The target was a hemerythrin-like domain-containing protein from Betaproteobacteria.

Target sequence: MSQAMKKLVLQHLECDEQLNRCEAALHKGDMAAAARNFALFSQQLDAHFAVEEERLFPALEKATGMFHGPTVVMRAEHAEIRNLRDEARAAISEDAAGQALAILDTLNVLIQQHNIKEENILYPMCGGSIPELETVLGMNAGSTCCGACSCS

Starting minibinder sequence: SIPSILASLRIVPAEMIPAFKEFVEAAENGDENAEELFKKYQELMEEQRKLIKKYLEEARKERNQ

Predicted complex (target, then binder):
């Protein structure tokens, strides 16, 4: 797996951890902590999906010619995950901890299944098909060069 | 987690990941049955959506009792 794809896998793990913290807060009835951790999860999820939808998927489509292939599926799954994310946010804001936990169970399963397909099937395809993946994904952007030093 | 495993038994249609793999392989190879495999996967996605709806409705009923 390419280094760029490994960084996306790390983002999957970060989202998992934030969602786990939200779930733990809900079990304790700590709705303020649940809301804070869910907001962090939601922000990370949106940032991760944006990189994929705006950069990775178009690059894969262009490199492979598959415009009606796996990326259509992945975008549809993103939409379903976003819908459940919005329902969970509403349940948390209404102090409905039990309903929020049921939605988080569903969200965990959907994200896990989605991430398995990416990590085992889609990301290897991206690494083999797309040149200069770190540049395509903007992962080299924001590297701070310390003035006269070389930047790589 | 243990709850995620139990939920997967209720909301994940059988063969969903193998069906995705089959579709992707067919699409990569230009296999003429790729469109049929995509349609099969879309049907599994719709089945999953129905299972999720049922699961969440059941959870809501238990809370209201």
């Amino acid at each position: 797996m390419s280094q760029a794809m490994k960084k996306l896998v790390l983002q999957h793990l970060e989202c998992d951890e934030q969602l786990n913290r939200c779930e733990a807060a809900l079990h304790k009835g700590d709705m303020a902590a649940a809301a804070r951790n869910f907001a962090l999860f939601s922000q990370q999820l949106d940032a991760h999906f944006a990189v994929e939808e705006e950069r990775l998927f178009p690059a894969l489509e262009k490199a492979t010619g598959m415009f009606h292939g796996p990326t259509v599926v992945m975008r549809a799954e993103h939409a379903e995950i976003r819908n459940l994310r919005d329902e969970a946010r509403a349940a948390i804001s209404e102090d409905a901890a039990g309903q929020a936990l049921a939605i988080l169970d569903t969200l965990n399963v959907l994200i896990q299944q989605h991430n398995i397909k990416e990590e085992n099937i889609l990301y290897p395809m991206c690494g083999g098909s797309i040149p200069e993946l770190e540049t395509v994904l903007g992962m080299n952007a924001g590297s701070t060069c310390c003035g006269a030093c070389s930047c790589s | 987690s243990i709850p995620s495993i139990l939920a997967s038994l209720r909301i994940v249609p059988a063969e969903m990941i193998p069906a995705f793999k089959e579709f992707v392989e067919a699409a990569e190879n230009g296999d003429e049955n790729a469109e049929e495999l995509f349609k099969k996967y879309q049907e599994l996605m719709e089945e999953q959506r129905k299972l999720i709806k049922k699961y969440l409705e059941e959870a809501r009923k238990e809370r209201n009792q």

All structures and binding effects described here were computed, not measured in a laboratory.

## Design 1: positions 3, 20 and 60

Swapping in P3R, F20Q and R60Y left a far weaker predicted binder, which could not be placed reliably on the target. Binder P3 and R60 had only grazed the surface, whereas F20, in the first helix, had nestled among target P70, V73, M74, K117 and I121. Polar glutamine would suit that largely hydrophobic patch poorly, making F20Q the likeliest cause, although it was not tested alone.

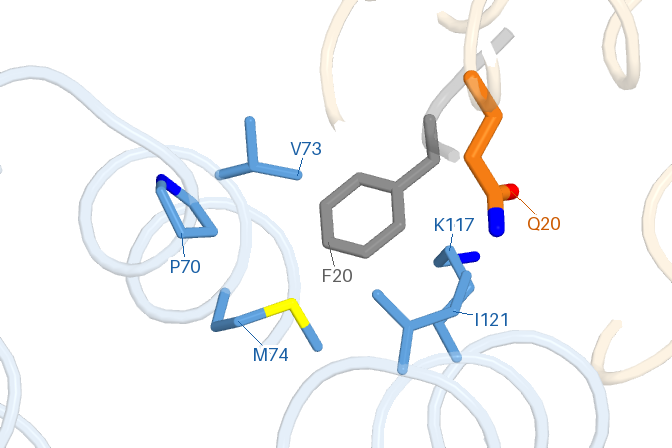
F20Q laid onto the starting pose beside target P70, V73, M74, K117 and I121, with the old side chain gray, the new one orange and target residues blue. The close-ups each come from a single predicted structure, whose polar contacts are dashed; the description keeps to bonds found in a majority of the models.

## Design 2: positions 17, 55 and 56

With I17V, Y55H and L56I, predicted affinity went down. Binder V17 still met target I116 and K117. In the second helix, H55 traded tyrosine's hydrogen bond to target D105 for one to T106, and I56 only skimmed the surface where leucine had rested against A102 and I103. A looser fit here may explain the decline, and the starting design remained the running best.

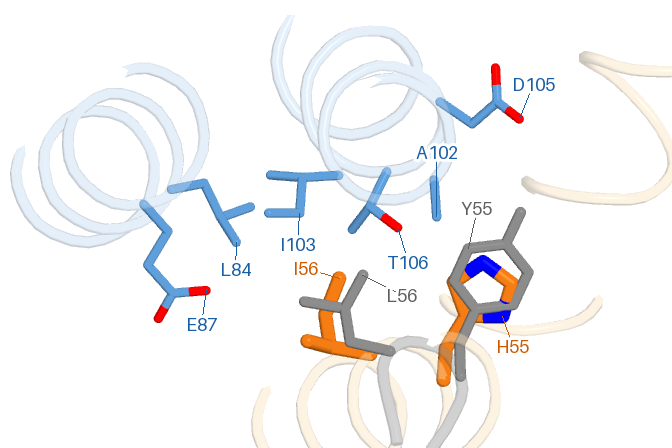
L56I and Y55H beside target L84, E87, A102, I103, D105 and T106.

## Design 3: positions 52 and 63

Introducing I52V and R63Q raised predicted binding. The smaller binder V52 kept target T106 and exchanged L110 for L84. Q63 gave up arginine's hydrogen bond to the backbone of target G98 but lay against G98 and Q99. Binder Y55 also reached target T106, and contacts shifted along the first helix, suggesting that the binder had settled differently. Neither substitution could be credited alone, and both were carried into the new running best.

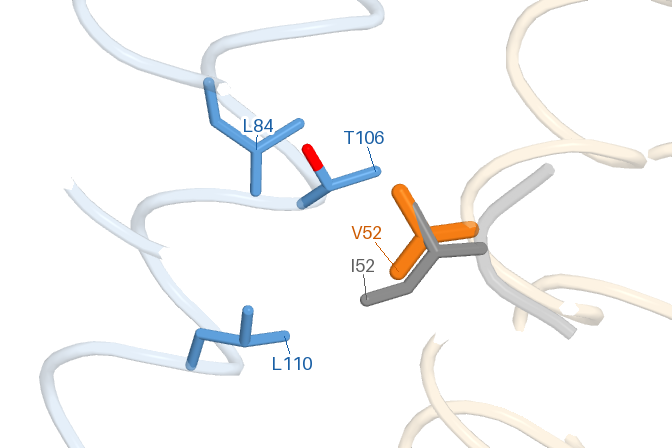
I52V beside target L84, T106 and L110.

## Design 4: positions 23 and 38

The F23H and F38P mutant was expected to bind less avidly than the running best. Binder H23 added hydrogen bonds to the backbone of target H68 and G69, but P38 lost phenylalanine's hold on target V73. Proline lacks the backbone NH that a helix uses for hydrogen bonding, so it may also have distorted the second helix, outweighing any gain at position 23.

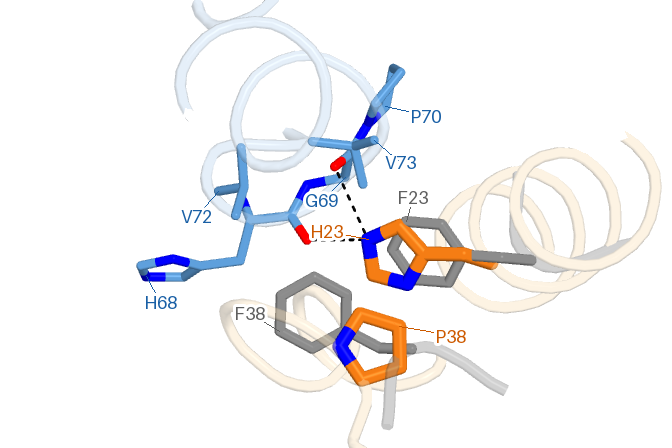
F23H and F38P beside target H68, G69, P70, V72 and V73.

## Design 5: positions 48, 52 and 55

Swapping in Q48W, V52L and Y55R made the binder much weaker in the prediction. Binder W48 spread across target V109, L110 and Q113, while L52 kept T106 but lost L84. R55 formed a salt bridge with target D105, yet gave up tyrosine's packing against A102 and T106. An exposed charge pair may have been poor compensation for the ring, though added bulk at 48 and 52 could also have hurt.

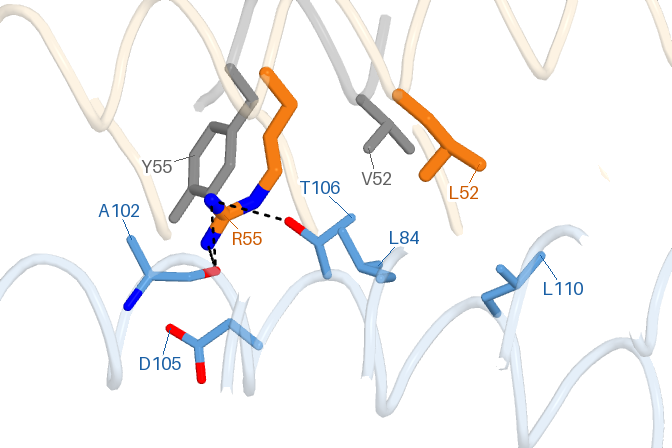
Y55R and V52L beside target L84, A102, D105, T106 and L110.

## Design 6: positions 23, 28 and 41

Predicted affinity fell steeply with F23R, E28V and Y41E. Binder R23 hydrogen-bonded to the backbone of target G69, and V28 kept M66 but lost M125. Binder Y41 had leaned on target V73 and K117 while hydrogen-bonding to E77 and K117, whereas E41 retained only V73. Losing those bonds and bringing a negative charge near E77 plausibly accounted for much of the drop.

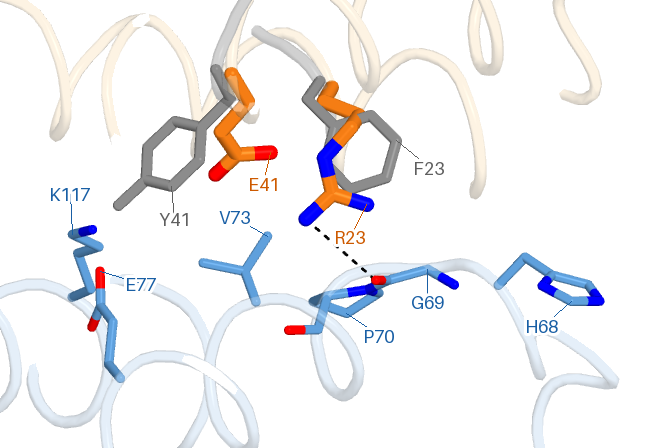
F23R and Y41E beside target H68, G69, P70, V73, E77 and K117.

## Design 7: positions 13, 19 and 54

Introducing P13A, A19T and K54E improved predicted binding. Binder A13 kept target Q113 and let go of V109, while positions 19 and 54 had no lasting target contact before or after. Nearby, binder L9 came to rest on target T106 and V109, and M16 on Q113. Replacing proline with helix-friendly alanine may have let the first helix sit better, but indirect effects of the other substitutions could not be excluded. All three were carried into the new running best.

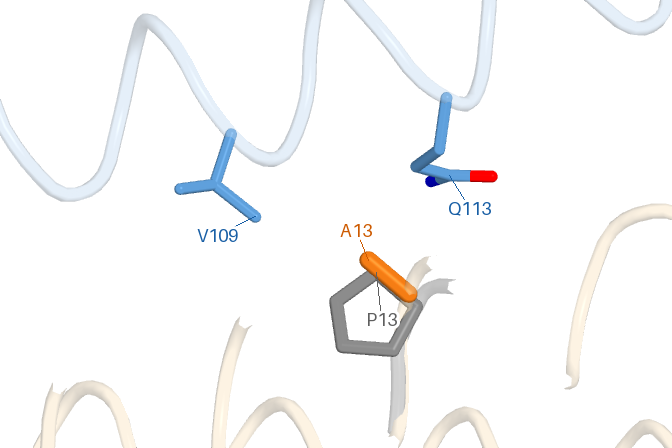
P13A beside target V109 and Q113.

## Design 8: positions 24 and 56

The V24L and L56F mutant was expected to bind far less avidly than the running best. Binder L24 reached target M66 but lost I121, and F56 added L84 to leucine's contacts with A102, I103 and T106. Hydrogen bonds from binder Q48 to target Q113 and from the R60 backbone to target Q99 disappeared. The larger side chains may have propped the binder away from its earlier fit.

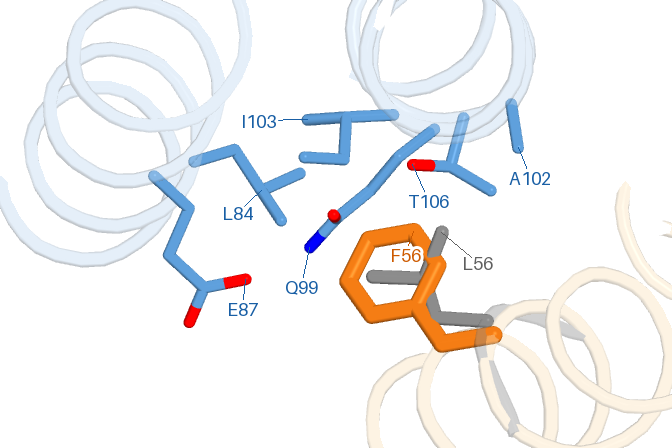
L56F beside target L84, E87, Q99, A102, I103 and T106.

## Design 9: positions 17 and 23

Swapping in I17E and F23Y left an about equally good predicted binder, so the running best stood. Binder E17 lost target Q113 but stayed against I116 and K117 and hydrogen-bonded to N120. Y23 covered target G69 and P70 just as phenylalanine had. Position 17 apparently accepted a charge, perhaps because glutamate's carbon stem could still pack while its tip found a polar partner.

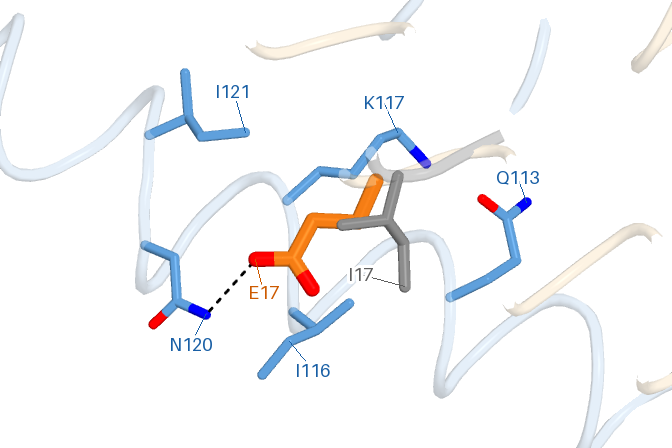
I17E beside target Q113, I116, K117, N120 and I121.

## Design 10: positions 6 and 45

With L6F and M45R, predicted affinity stayed flat, and neither was kept. Binder F6 firmed up leucine's glancing contact with target D105 and V109. R45 exchanged methionine's contact with target A76 for a salt bridge to E80, while binder R49 stopped packing against that same glutamate. The two arginines may simply have shared one partner, leaving little net gain.

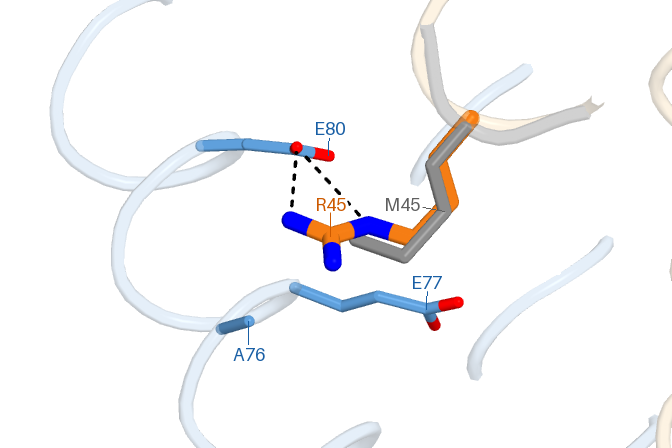
M45R beside target A76, E77 and E80.

## Design 11: positions 13, 20 and 49

Introducing A13H, F20W and R49A lowered predicted binding. Binder H13 still touched target Q113, and W20 occupied much of phenylalanine's patch but met L122 instead of I121. A49 was too short to keep arginine's salt bridge with target E80. Binder L9 and M16 also lost their contacts. The missing charge pair and the bulkier ring were both reasonable suspects.

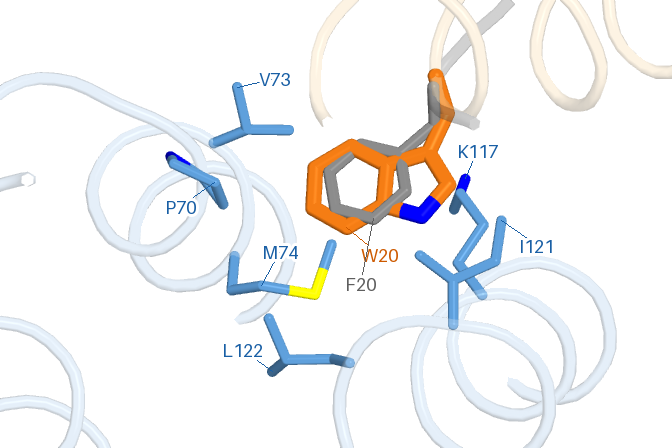
F20W beside target P70, V73, M74, K117, I121 and L122.

## Design 12: positions 23 and 48

The F23Y and Q48Y mutant was expected to bind much as the running best did and was not kept. Binder Y23 hydrogen-bonded to the backbone of target H68. Y48 replaced glutamine's hydrogen bond to target Q113 with bonds to the backbone of T106 and L110. Binder L9 again lost its contacts, so either they were dispensable or the new bonds offset them.

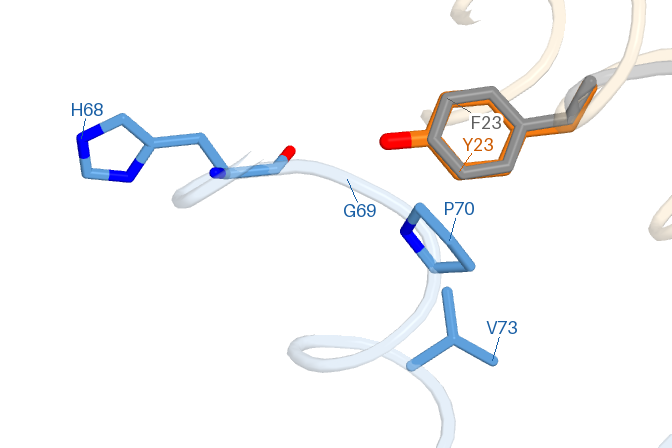
F23Y beside target H68, G69, P70 and V73.

## Design 13: positions 24 and 28

Swapping in V24T and E28D gave a binder of similar predicted strength, leaving the running best in place. Binder T24 preserved valine's contacts with target P70, I121 and M125, and D28 touched M125 as well as M66. Threonine is close to valine in size and branching. Set beside V24L, this suggested that shape mattered more than strict hydrophobicity at position 24.

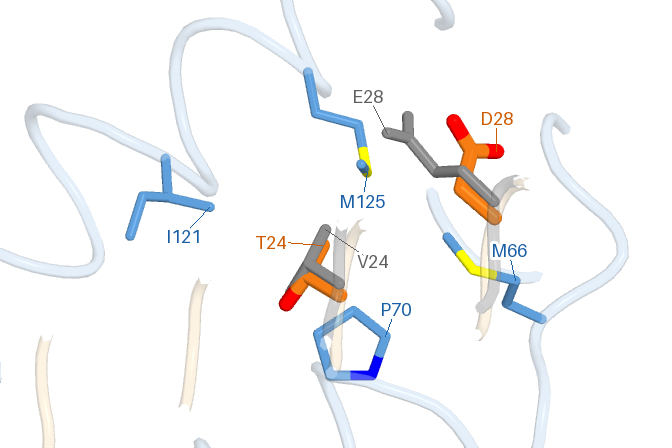
V24T and E28D beside target M66, P70, I121 and M125.

## Design 14: positions 38 and 48

Predicted affinity held steady with F38Y and Q48E, which were not carried forward. Binder Y38 kept an aromatic ring against target V73. E48, like glutamine, lay against target L110 and hydrogen-bonded to Q113. Both substitutions roughly preserved shape and kept the same partners, which probably explained the lack of change.

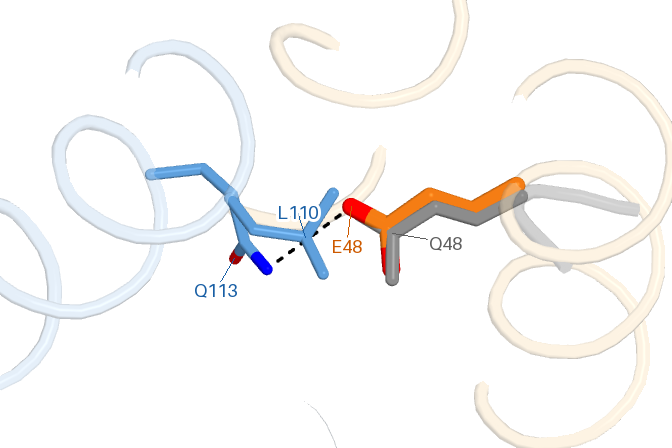
Q48E beside target L110 and Q113.

## Design 15: positions 13 and 20

Introducing A13W and F20L sharply lowered predicted binding. Binder W13 extended over target V109, L110 and Q113, while L9 and M16 lost their contacts. L20 kept target V73, K117 and I121 but no longer reached P70 or M74. Leucine may have underfilled the patch, and tryptophan may have crowded the first helix. Every replacement of F20 had accompanied a predicted loss, though always alongside other substitutions.

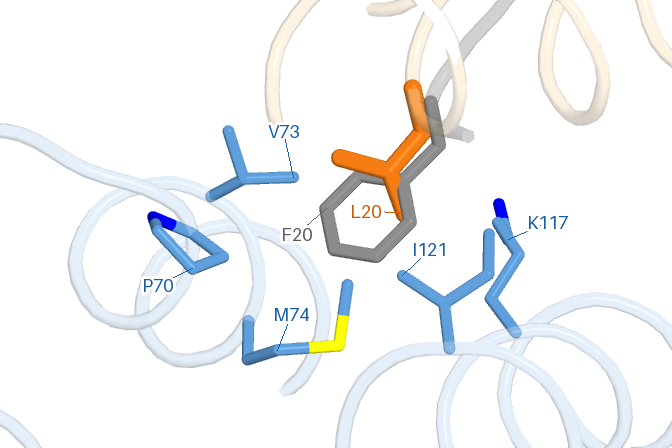
F20L beside target P70, V73, M74, K117 and I121.

## Design 16: positions 17 and 27

The I17R and A27I mutant was expected to bind about as avidly as the running best and did not replace it. Binder R17 kept target Q113, I116 and K117 and hydrogen-bonded to Q113, while binder Q48 lost its own bond to that residue. I27 settled against target M66 as binder E28 left it. In both places, one binder residue seemed to take over from another.

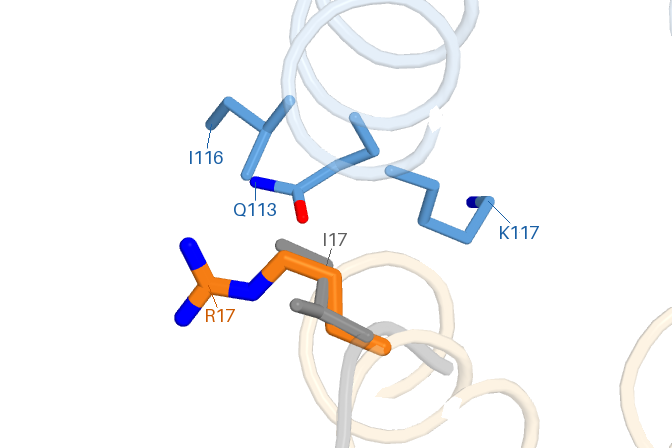
I17R beside target Q113, I116 and K117.

## What the predictions favored

The best overall was design 7, which carried P13A, A19T, I52V, K54E and R63Q. It had a confidently modelled interface and was predicted to bind better than the start.

Final sequence: SIPSILASLRIVAAEMIPTFKEFVEAAENGDENAEELFKKYQELMEEQRKLVKEYLEEARKEQNQ

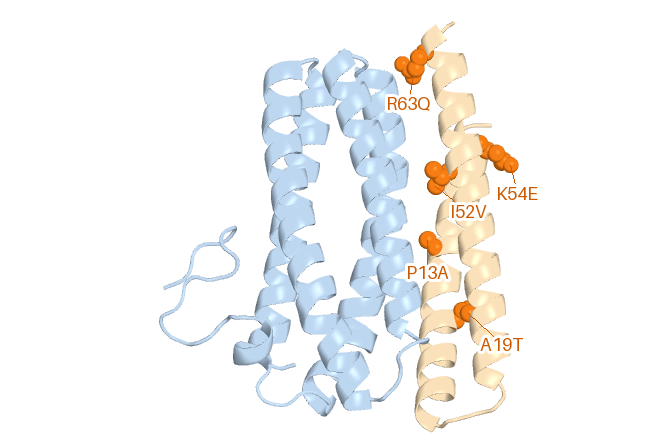
The whole final complex, with the target pale blue, the binder pale orange and side chains that differ from the start as orange spheres.

Because substitutions came in groups, each preference was an inference. The predictions favored F20 in the target patch formed by P70, V73, M74, K117 and I121, with Y41 hydrogen-bonding to target E77 and K117. Further along, they favored binder Y55 at target D105 and L56 against A102, I103 and T106, with an arginine paired to target E80. Compact side chains suited binder positions 13 (alanine), 24 (valine or threonine) and 52 (valine).

Binder positions 23 and 38 accepted phenylalanine or tyrosine, position 17 tolerated either charge, and position 48 took glutamine, glutamate or tyrosine. The predictions argued against proline at 13 or 38, replacing F20, Y41 or Y55, and adding bulk where compact residues already fitted. Extra hydrogen bonds and salt bridges brought no predicted gain when they displaced existing contacts.